# Designing an antibody Fv against a glycosyl hydrolase family 65 protein

The target is a Streptomycetaceae glycosyl hydrolase family 65 protein, or possibly one domain of it.

Target sequence: MAGAVDLLQRCYTGLEVRGDALWLDPHLPSALGRLELDLRYRGHWGLVIAVDRRTVTVSLSEDRQEPIRIRLRGTEATIRPGETRHFHL

Starting heavy (HC) and light (LC) chains, each numbered sequentially: VH: EVQLVESGAEVKKPGSSVKVSCMASGGTFSTGFFSWVRQAPGQGLEWMGGIDVEYGTPNYAQKFQGRVTITADASTSTVYMELSSLRSEDTAVYYCARILILRLIFRTLFALDVWGQGTTVTVSS VL: QSALTQPASLSGSPGQSITISCSGSSSDVGFFGRVSWYQQHPGKAPKLIIYDASKRPSGVSDRLSGSKSGTTASLTISGLQAEDEADYYCSSRKVGLKFVFGGGTKLTVL

Nothing here is measured in a lab: every structure and outcome is a computer prediction.

## 1. HC Asp52

In CDR-H2, HC Asp52 forms a salt bridge with the target's Arg40. What happens on changing aspartate 52 to phenylalanine?

Result: Predicted affinity falls sharply, and the mutant has no reliable placement on the target. A bulky, uncharged ring probably cannot replace the carboxylate that pairs with the arginine.

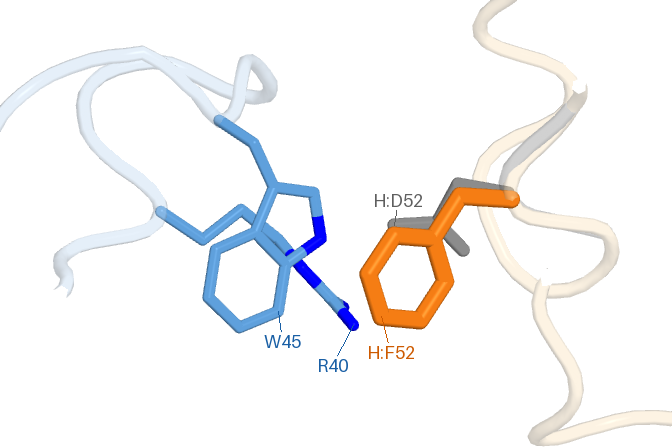
HC aspartate 52 to phenylalanine, overlaid on the earlier pose near target Arg40 and Trp45, with the old side chain gray, the new one orange and target residues blue. Throughout, dashed lines are the polar contacts of just the one model drawn; the text counts only contacts that most of the models share.

## 2. HC Leu104 and Phe106

In CDR-H3, the backbone of HC Leu104 hydrogen-bonds to target Gln9. HC Phe106 rests against target Leu32 and Leu35 and pairs backbones with Glu36. How do leucine 104 to methionine and phenylalanine 106 to tyrosine fare together?

Result: Predicted affinity is essentially unchanged, and neither substitution is kept. Tyr106 contacts Leu32 but not Leu35. The backbone bonds survive at both positions, which may explain the tolerance.

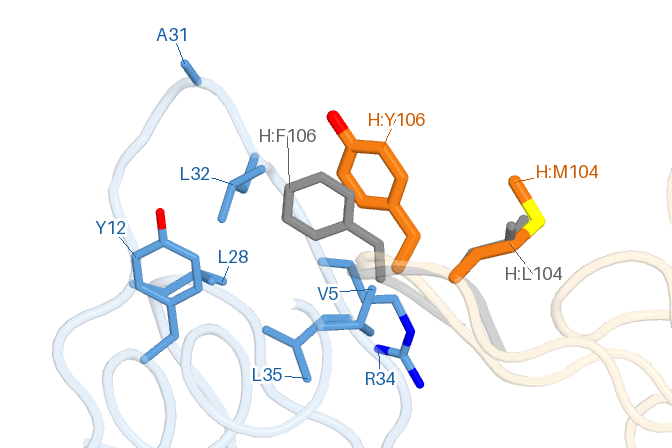
HC leucine 104 to methionine and phenylalanine 106 to tyrosine, with target Val5, Tyr12, Leu32 and Leu35.

## 3. HC Phe106 and LC Gly96

HC Phe106 lies against the target's Leu32 and Leu35, while LC Gly96 in CDR-L3 grazes its Trp45 and Gly46. What follows from HC phenylalanine 106 to tyrosine plus LC glycine 96 to leucine?

Result: The mutant is predicted to bind far worse, with no dependable pose. Since mutant 2 tolerates Tyr106, suspicion falls on Leu96, which may crowd the target or distort a loop that needs glycine's flexibility.

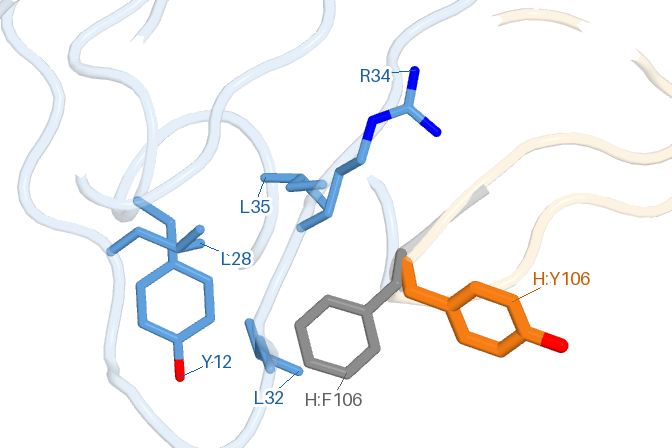
HC phenylalanine 106 to tyrosine, with target Tyr12, Leu32 and Leu35.

## 4. LC Phe32 and Arg93

LC Phe32 in CDR-L1 has no lasting target contact, and LC Arg93 in CDR-L3 forms a salt bridge with target Asp38. What do phenylalanine 32 to asparagine and arginine 93 to tyrosine do?

Result: Predicted affinity rises, making this the best design so far. Asn32 hydrogen-bonds to the target's Arg34. Tyr93 only brushes Asp38, but the antibody's own LC Arg34, previously paired with target Glu36, takes up that salt bridge. LC Val95 loses contact with target Ser61. The new polar pairings may explain the gain, though neither substitution is tested alone.

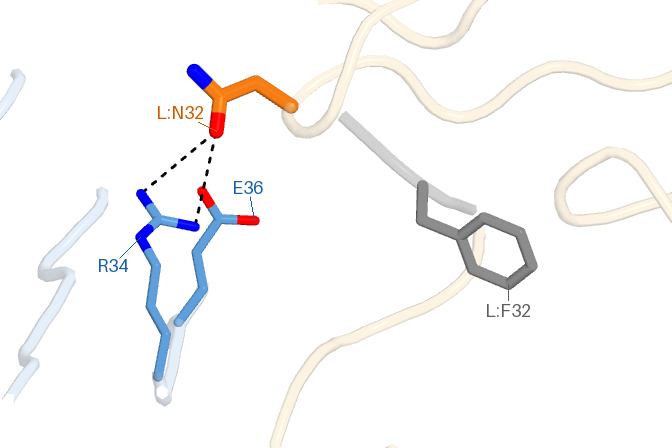
LC phenylalanine 32 to asparagine near target Arg34 and Glu36, with the old binder overlaid on the new pose.

## 5. HC Ile101 and Ile105

In CDR-H3, HC Ile101 leans on target Trp45. HC Ile105 meets the helical target residues Val5 and Leu8, and its backbone bonds to Gln9. What is the effect of isoleucine 101 to alanine with isoleucine 105 to alanine?

Result: The pair is predicted to destabilize the complex severely, leaving its arrangement uncertain. Methyl groups probably cover too little of these hydrophobic patches, though either loss could dominate.

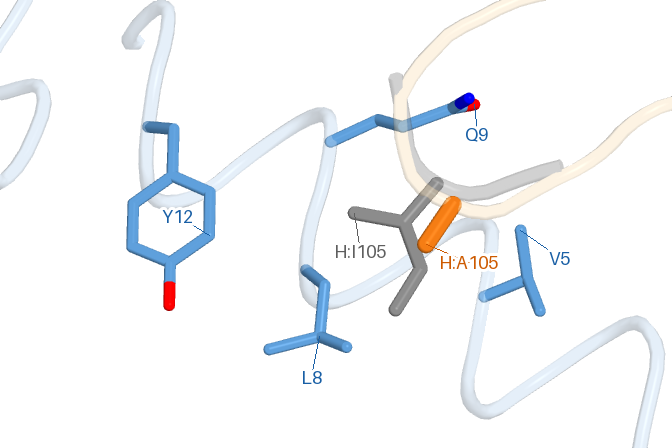
HC isoleucine 105 to alanine, with target Val5, Leu8, Gln9 and Tyr12.

## 6. HC Tyr55 and Thr108

HC Tyr55 in CDR-H2 lies over target Arg40 and Gly43, while HC Thr108 in CDR-H3 skims target Glu36 and Asp38. How does the design respond to tyrosine 55 to asparagine and threonine 108 to tyrosine?

Result: Predicted affinity falls steeply, and no trustworthy pose emerges. Asn55 may remove useful aromatic packing, or Tyr108 may fit poorly; this mutant cannot separate the two.

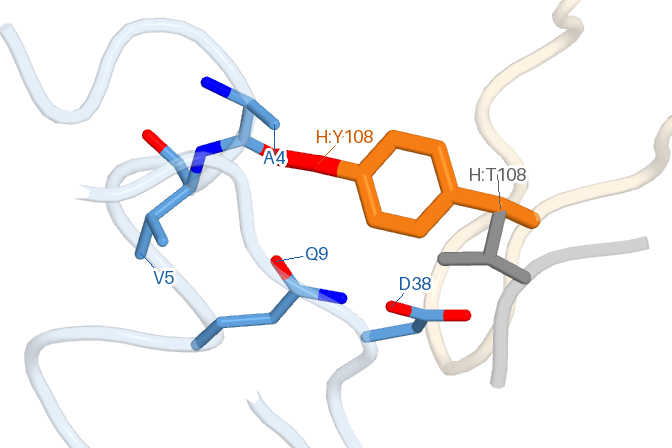
HC threonine 108 to tyrosine, with target Val5, Gln9 and Asp38.

## 7. HC Phe106

HC Phe106 touches target Leu32 and Leu35 and bonds to the backbone of Glu36. What does phenylalanine 106 to valine do alone?

Result: The mutant is predicted to bind about as well as the best design so far, which stays in place. Val106 retains the Leu32 contact and the backbone bond, so an aromatic ring seems unnecessary here.

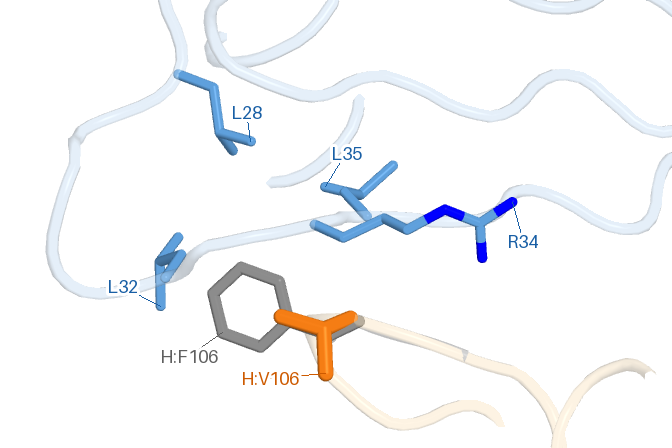
HC phenylalanine 106 to valine, with target Leu32 and Leu35.

## 8. HC Tyr55 and LC Arg34

HC Tyr55 covers target Arg40 and Gly43, and LC Arg34 in CDR-L1 pairs with target Asp38. What comes of HC tyrosine 55 to asparagine alongside LC arginine 34 to lysine?

Result: This combination is predicted to bind much worse. Asn55 hydrogen-bonds to the Gly43 backbone but no longer covers Arg40, while Lys34 forms salt bridges with target Glu36 and Asp38. Both mutants carrying Asn55 fare badly, which hints that the lost ring matters more than the added polar contacts.

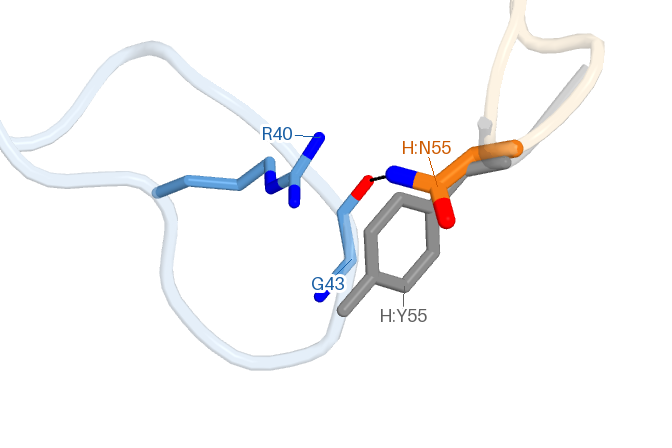
HC tyrosine 55 to asparagine, with target Arg40 and Gly43.

## 9. HC Tyr55 and Phe106

HC Tyr55 sits against target Arg40 and Gly43, and HC Phe106 against target Leu32 and Leu35. What happens with tyrosine 55 to phenylalanine and phenylalanine 106 to glycine?

Result: Predicted affinity falls. Phe55 preserves the tyrosine's packing. Gly106 still bonds to the target's Glu36 backbone but touches neither leucine, and neighboring HC Ile105 loses its bond to target Gln9. Glycine is the likelier cause, as it removes hydrophobic contact and may loosen the loop.

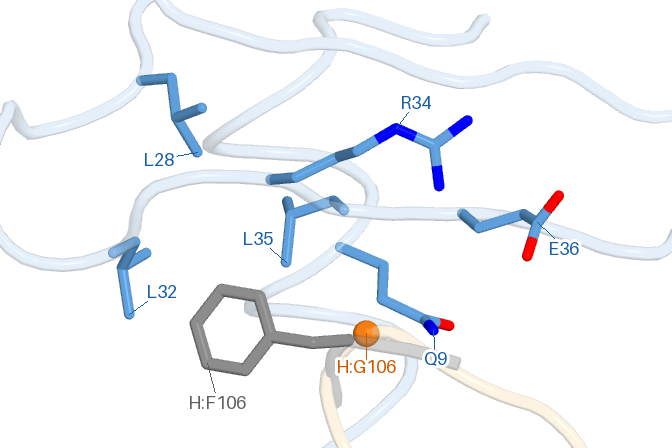
HC phenylalanine 106 to glycine, with target Gln9, Leu32, Leu35 and Glu36.

## 10. HC Phe110

In CDR-H3, HC Phe110 presses against Asp38 and Trp45 on the target's strands. How does phenylalanine 110 to isoleucine fare?

Result: The substitution is predicted to destabilize the complex. Ile110 loses Trp45 and scarcely reaches Asp38. HC Arg103 gains a salt bridge to target Asp6 and a hydrogen bond to Gln9, but these apparently do not make up for the broad, flat ring.

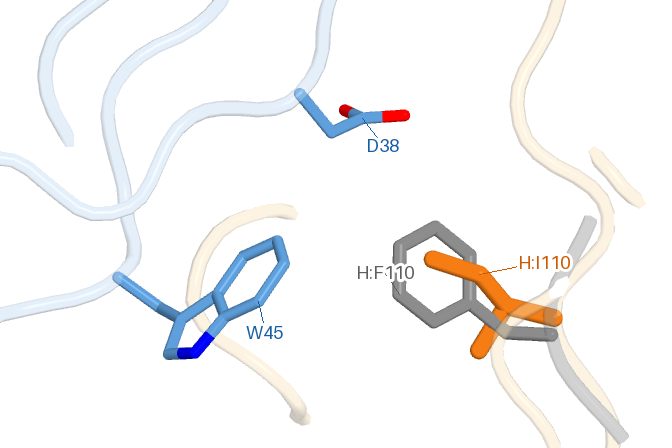
HC phenylalanine 110 to isoleucine, with target Asp38 and Trp45.

## 11. HC Asp52 and Ile105

HC Asp52 now forms a salt bridge with target Arg40 and a hydrogen bond with Trp45. HC Ile105 contacts target Val5, Leu8 and Gln9. What do aspartate 52 to isoleucine and isoleucine 105 to leucine produce?

Result: The mutant is predicted to bind far worse and lacks a credible pose. As in mutant 1, a hydrophobic residue replaces Arg40's charged partner, which probably accounts for the drop. Leu105's share is unknown.

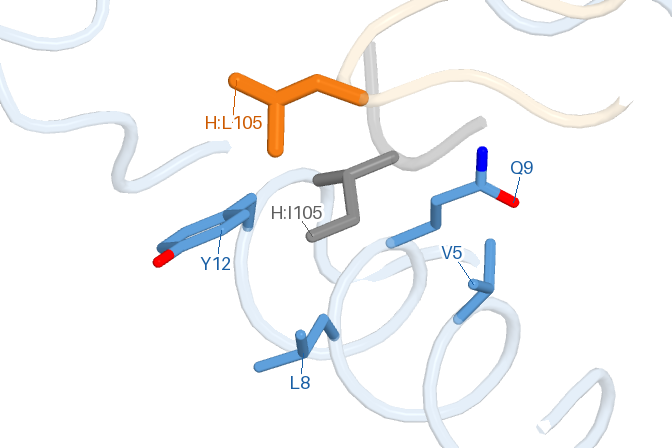
HC isoleucine 105 to leucine, overlaid on the earlier pose near target Val5, Leu8, Gln9 and Tyr12.

## 12. HC Thr57 and Phe110

HC Thr57 in CDR-H2 touches target His44, and HC Phe110 meets target Asp38 and Trp45. What is the effect of threonine 57 to glutamine with phenylalanine 110 to isoleucine?

Result: Predicted affinity falls. Gln57 stays against His44, but Ile110 has no consistent target contact. HC Arg107 gains a salt bridge with target Glu36, and LC Val95 regains target Ser61. Ile110 is already unfavorable alone, so the missing ring is the simplest explanation.

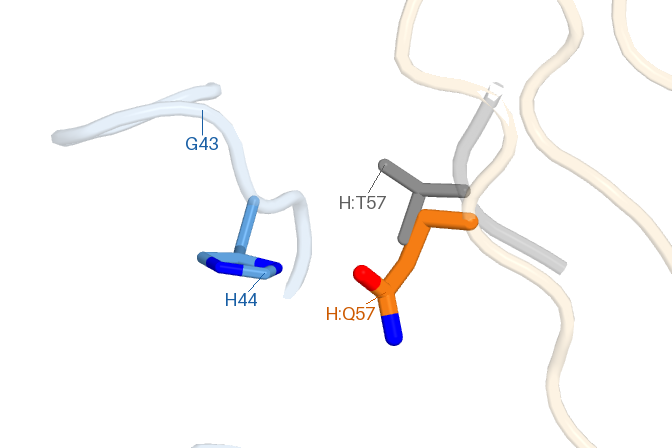
HC threonine 57 to glutamine, with target Gly43 and His44.

## 13. LC Asn32 and Tyr93

LC Asn32 hydrogen-bonds to the target's Arg34, and LC Tyr93 lightly touches its Asp38. What follows from asparagine 32 to serine and tyrosine 93 to tryptophan?

Result: Together they are predicted to destabilize the complex greatly, with no well-defined placement. Serine may be too short for the hydrogen bond, or tryptophan too bulky beside Asp38.

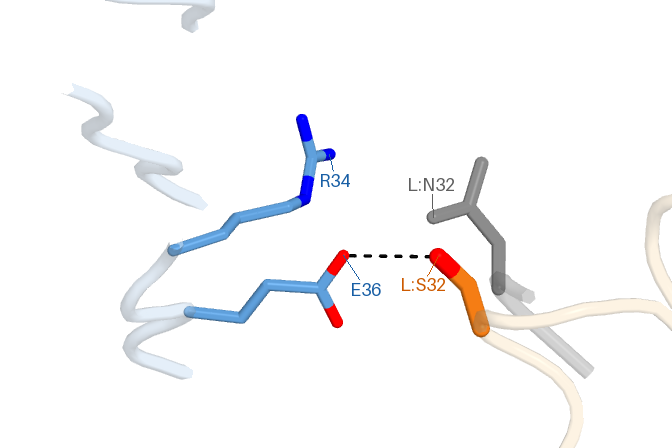
LC asparagine 32 to serine, with target Arg34 and Glu36.

## 14. HC Phe106 and Thr108

HC Phe106 rests on target Leu32 and Leu35, while HC Thr108 makes only glancing contact with target Glu36 and Asp38. How do phenylalanine 106 to valine and threonine 108 to histidine fare?

Result: The mutant is predicted to bind better and becomes the best design so far. Val106 keeps both leucine contacts and the backbone bond to Glu36. His108 lies against target Leu37 and hydrogen-bonds to Gln9 and the Asp38 backbone. Because Val106 alone is neutral, histidine probably supplies the gain, its compact polar ring linking the target's helix and strand.

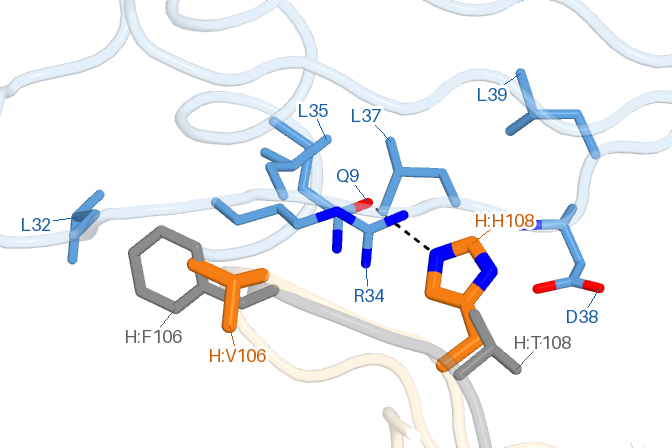
HC phenylalanine 106 to valine and threonine 108 to histidine, with target Gln9, Leu32, Leu35, Leu37 and Asp38.

## 15. HC Ile105

HC Ile105 now nestles against target Leu8 and Tyr12, its backbone bonded to Gln9. What does isoleucine 105 to proline do?

Result: Predicted affinity falls a long way. Pro105 keeps the Gln9 bond but loses Leu8 and Tyr12. The backbone bond alone seems insufficient, and proline's rigidity may also strain the loop.

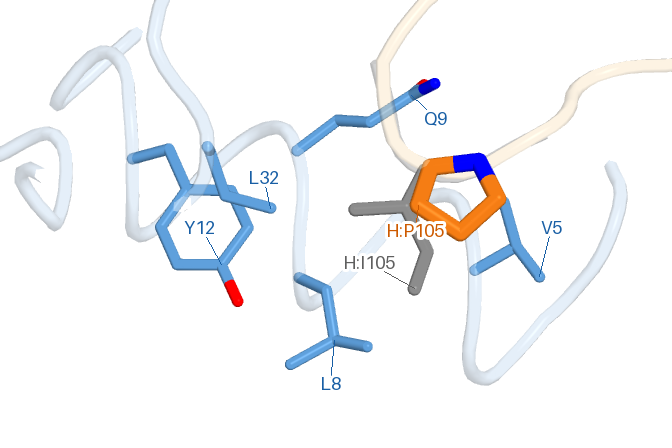
HC isoleucine 105 to proline, with target Leu8, Gln9 and Tyr12.

## 16. HC Ala111

HC Ala111 in CDR-H3 makes no persistent contact with the target. What happens on changing alanine 111 to phenylalanine?

Result: The substitution is predicted to stabilize the complex and is kept. Phe111 also stays clear of the target, so the contacts do not explain the gain. It might brace the loop from within the antibody.

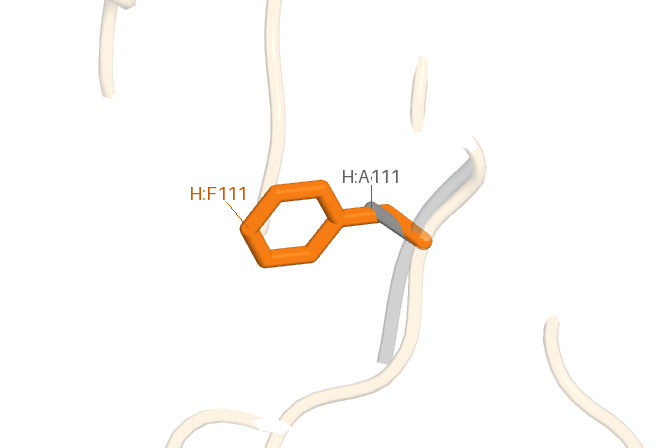
HC alanine 111 to phenylalanine, with no target residue near enough to draw.

## The final design

Mutant 16 is the best overall and is predicted to bind far better than the starting design, in a confidently modelled complex. It carries LC Asn32 and Tyr93 with HC Val106, His108 and Phe111.

Final sequences: VH: EVQLVESGAEVKKPGSSVKVSCMASGGTFSTGFFSWVRQAPGQGLEWMGGIDVEYGTPNYAQKFQGRVTITADASTSTVYMELSSLRSEDTAVYYCARILILRLIVRHLFFLDVWGQGTTVTVSS VL: QSALTQPASLSGSPGQSITISCSGSSSDVGFNGRVSWYQQHPGKAPKLIIYDASKRPSGVSDRLSGSKSGTTASLTISGLQAEDEADYYCSSYKVGLKFVFGGGTKLTVL

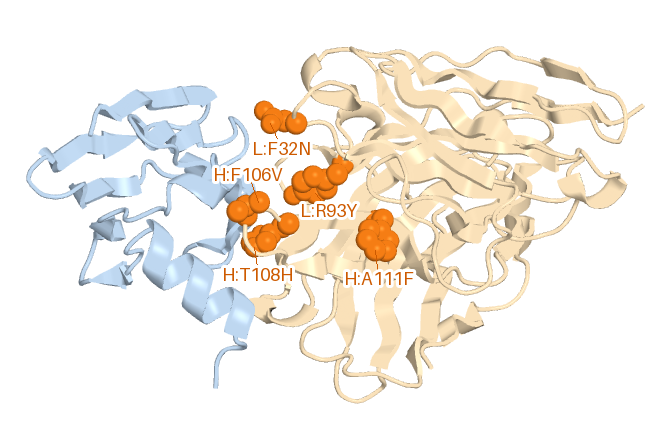
The whole final complex, with the target pale blue, the binder pale orange and side chains that differ from the start as orange spheres.

## What this target wants from a binder

Around the target's Arg40 and Trp45, the predictions favor aspartate at HC 52, with HC Glu54 also pairing with the arginine, and aromatic rings at HC 55 and 110. HC Phe33, HC Ile101 and LC Leu97 add hydrophobic cover over Trp45.

Along the target's helix and neighboring strand, they favor isoleucine at HC 105 and histidine at HC 108. HC 106 pairs backbones with target Glu36 and accepts valine, phenylalanine or tyrosine against Leu32. Phenylalanine at HC 111 appears to help indirectly.

In the final model, target Asp6, Asp38 and Asp63 meet positive partners in HC Arg103, LC Arg34 and LC Lys98. LC Asn32 and Tyr93 are favored as a pair, although Asn32's hydrogen bond does not persist in that model.

The predictions argue against hydrophobic residues at HC 52, proline at HC 105 and isoleucine at HC 110. Asparagine at HC 55, glycine at HC 106, leucine at LC 96, alanines at HC 101 and 105, and LC Ser32 with Trp93 also look risky, though these appear only in double mutants.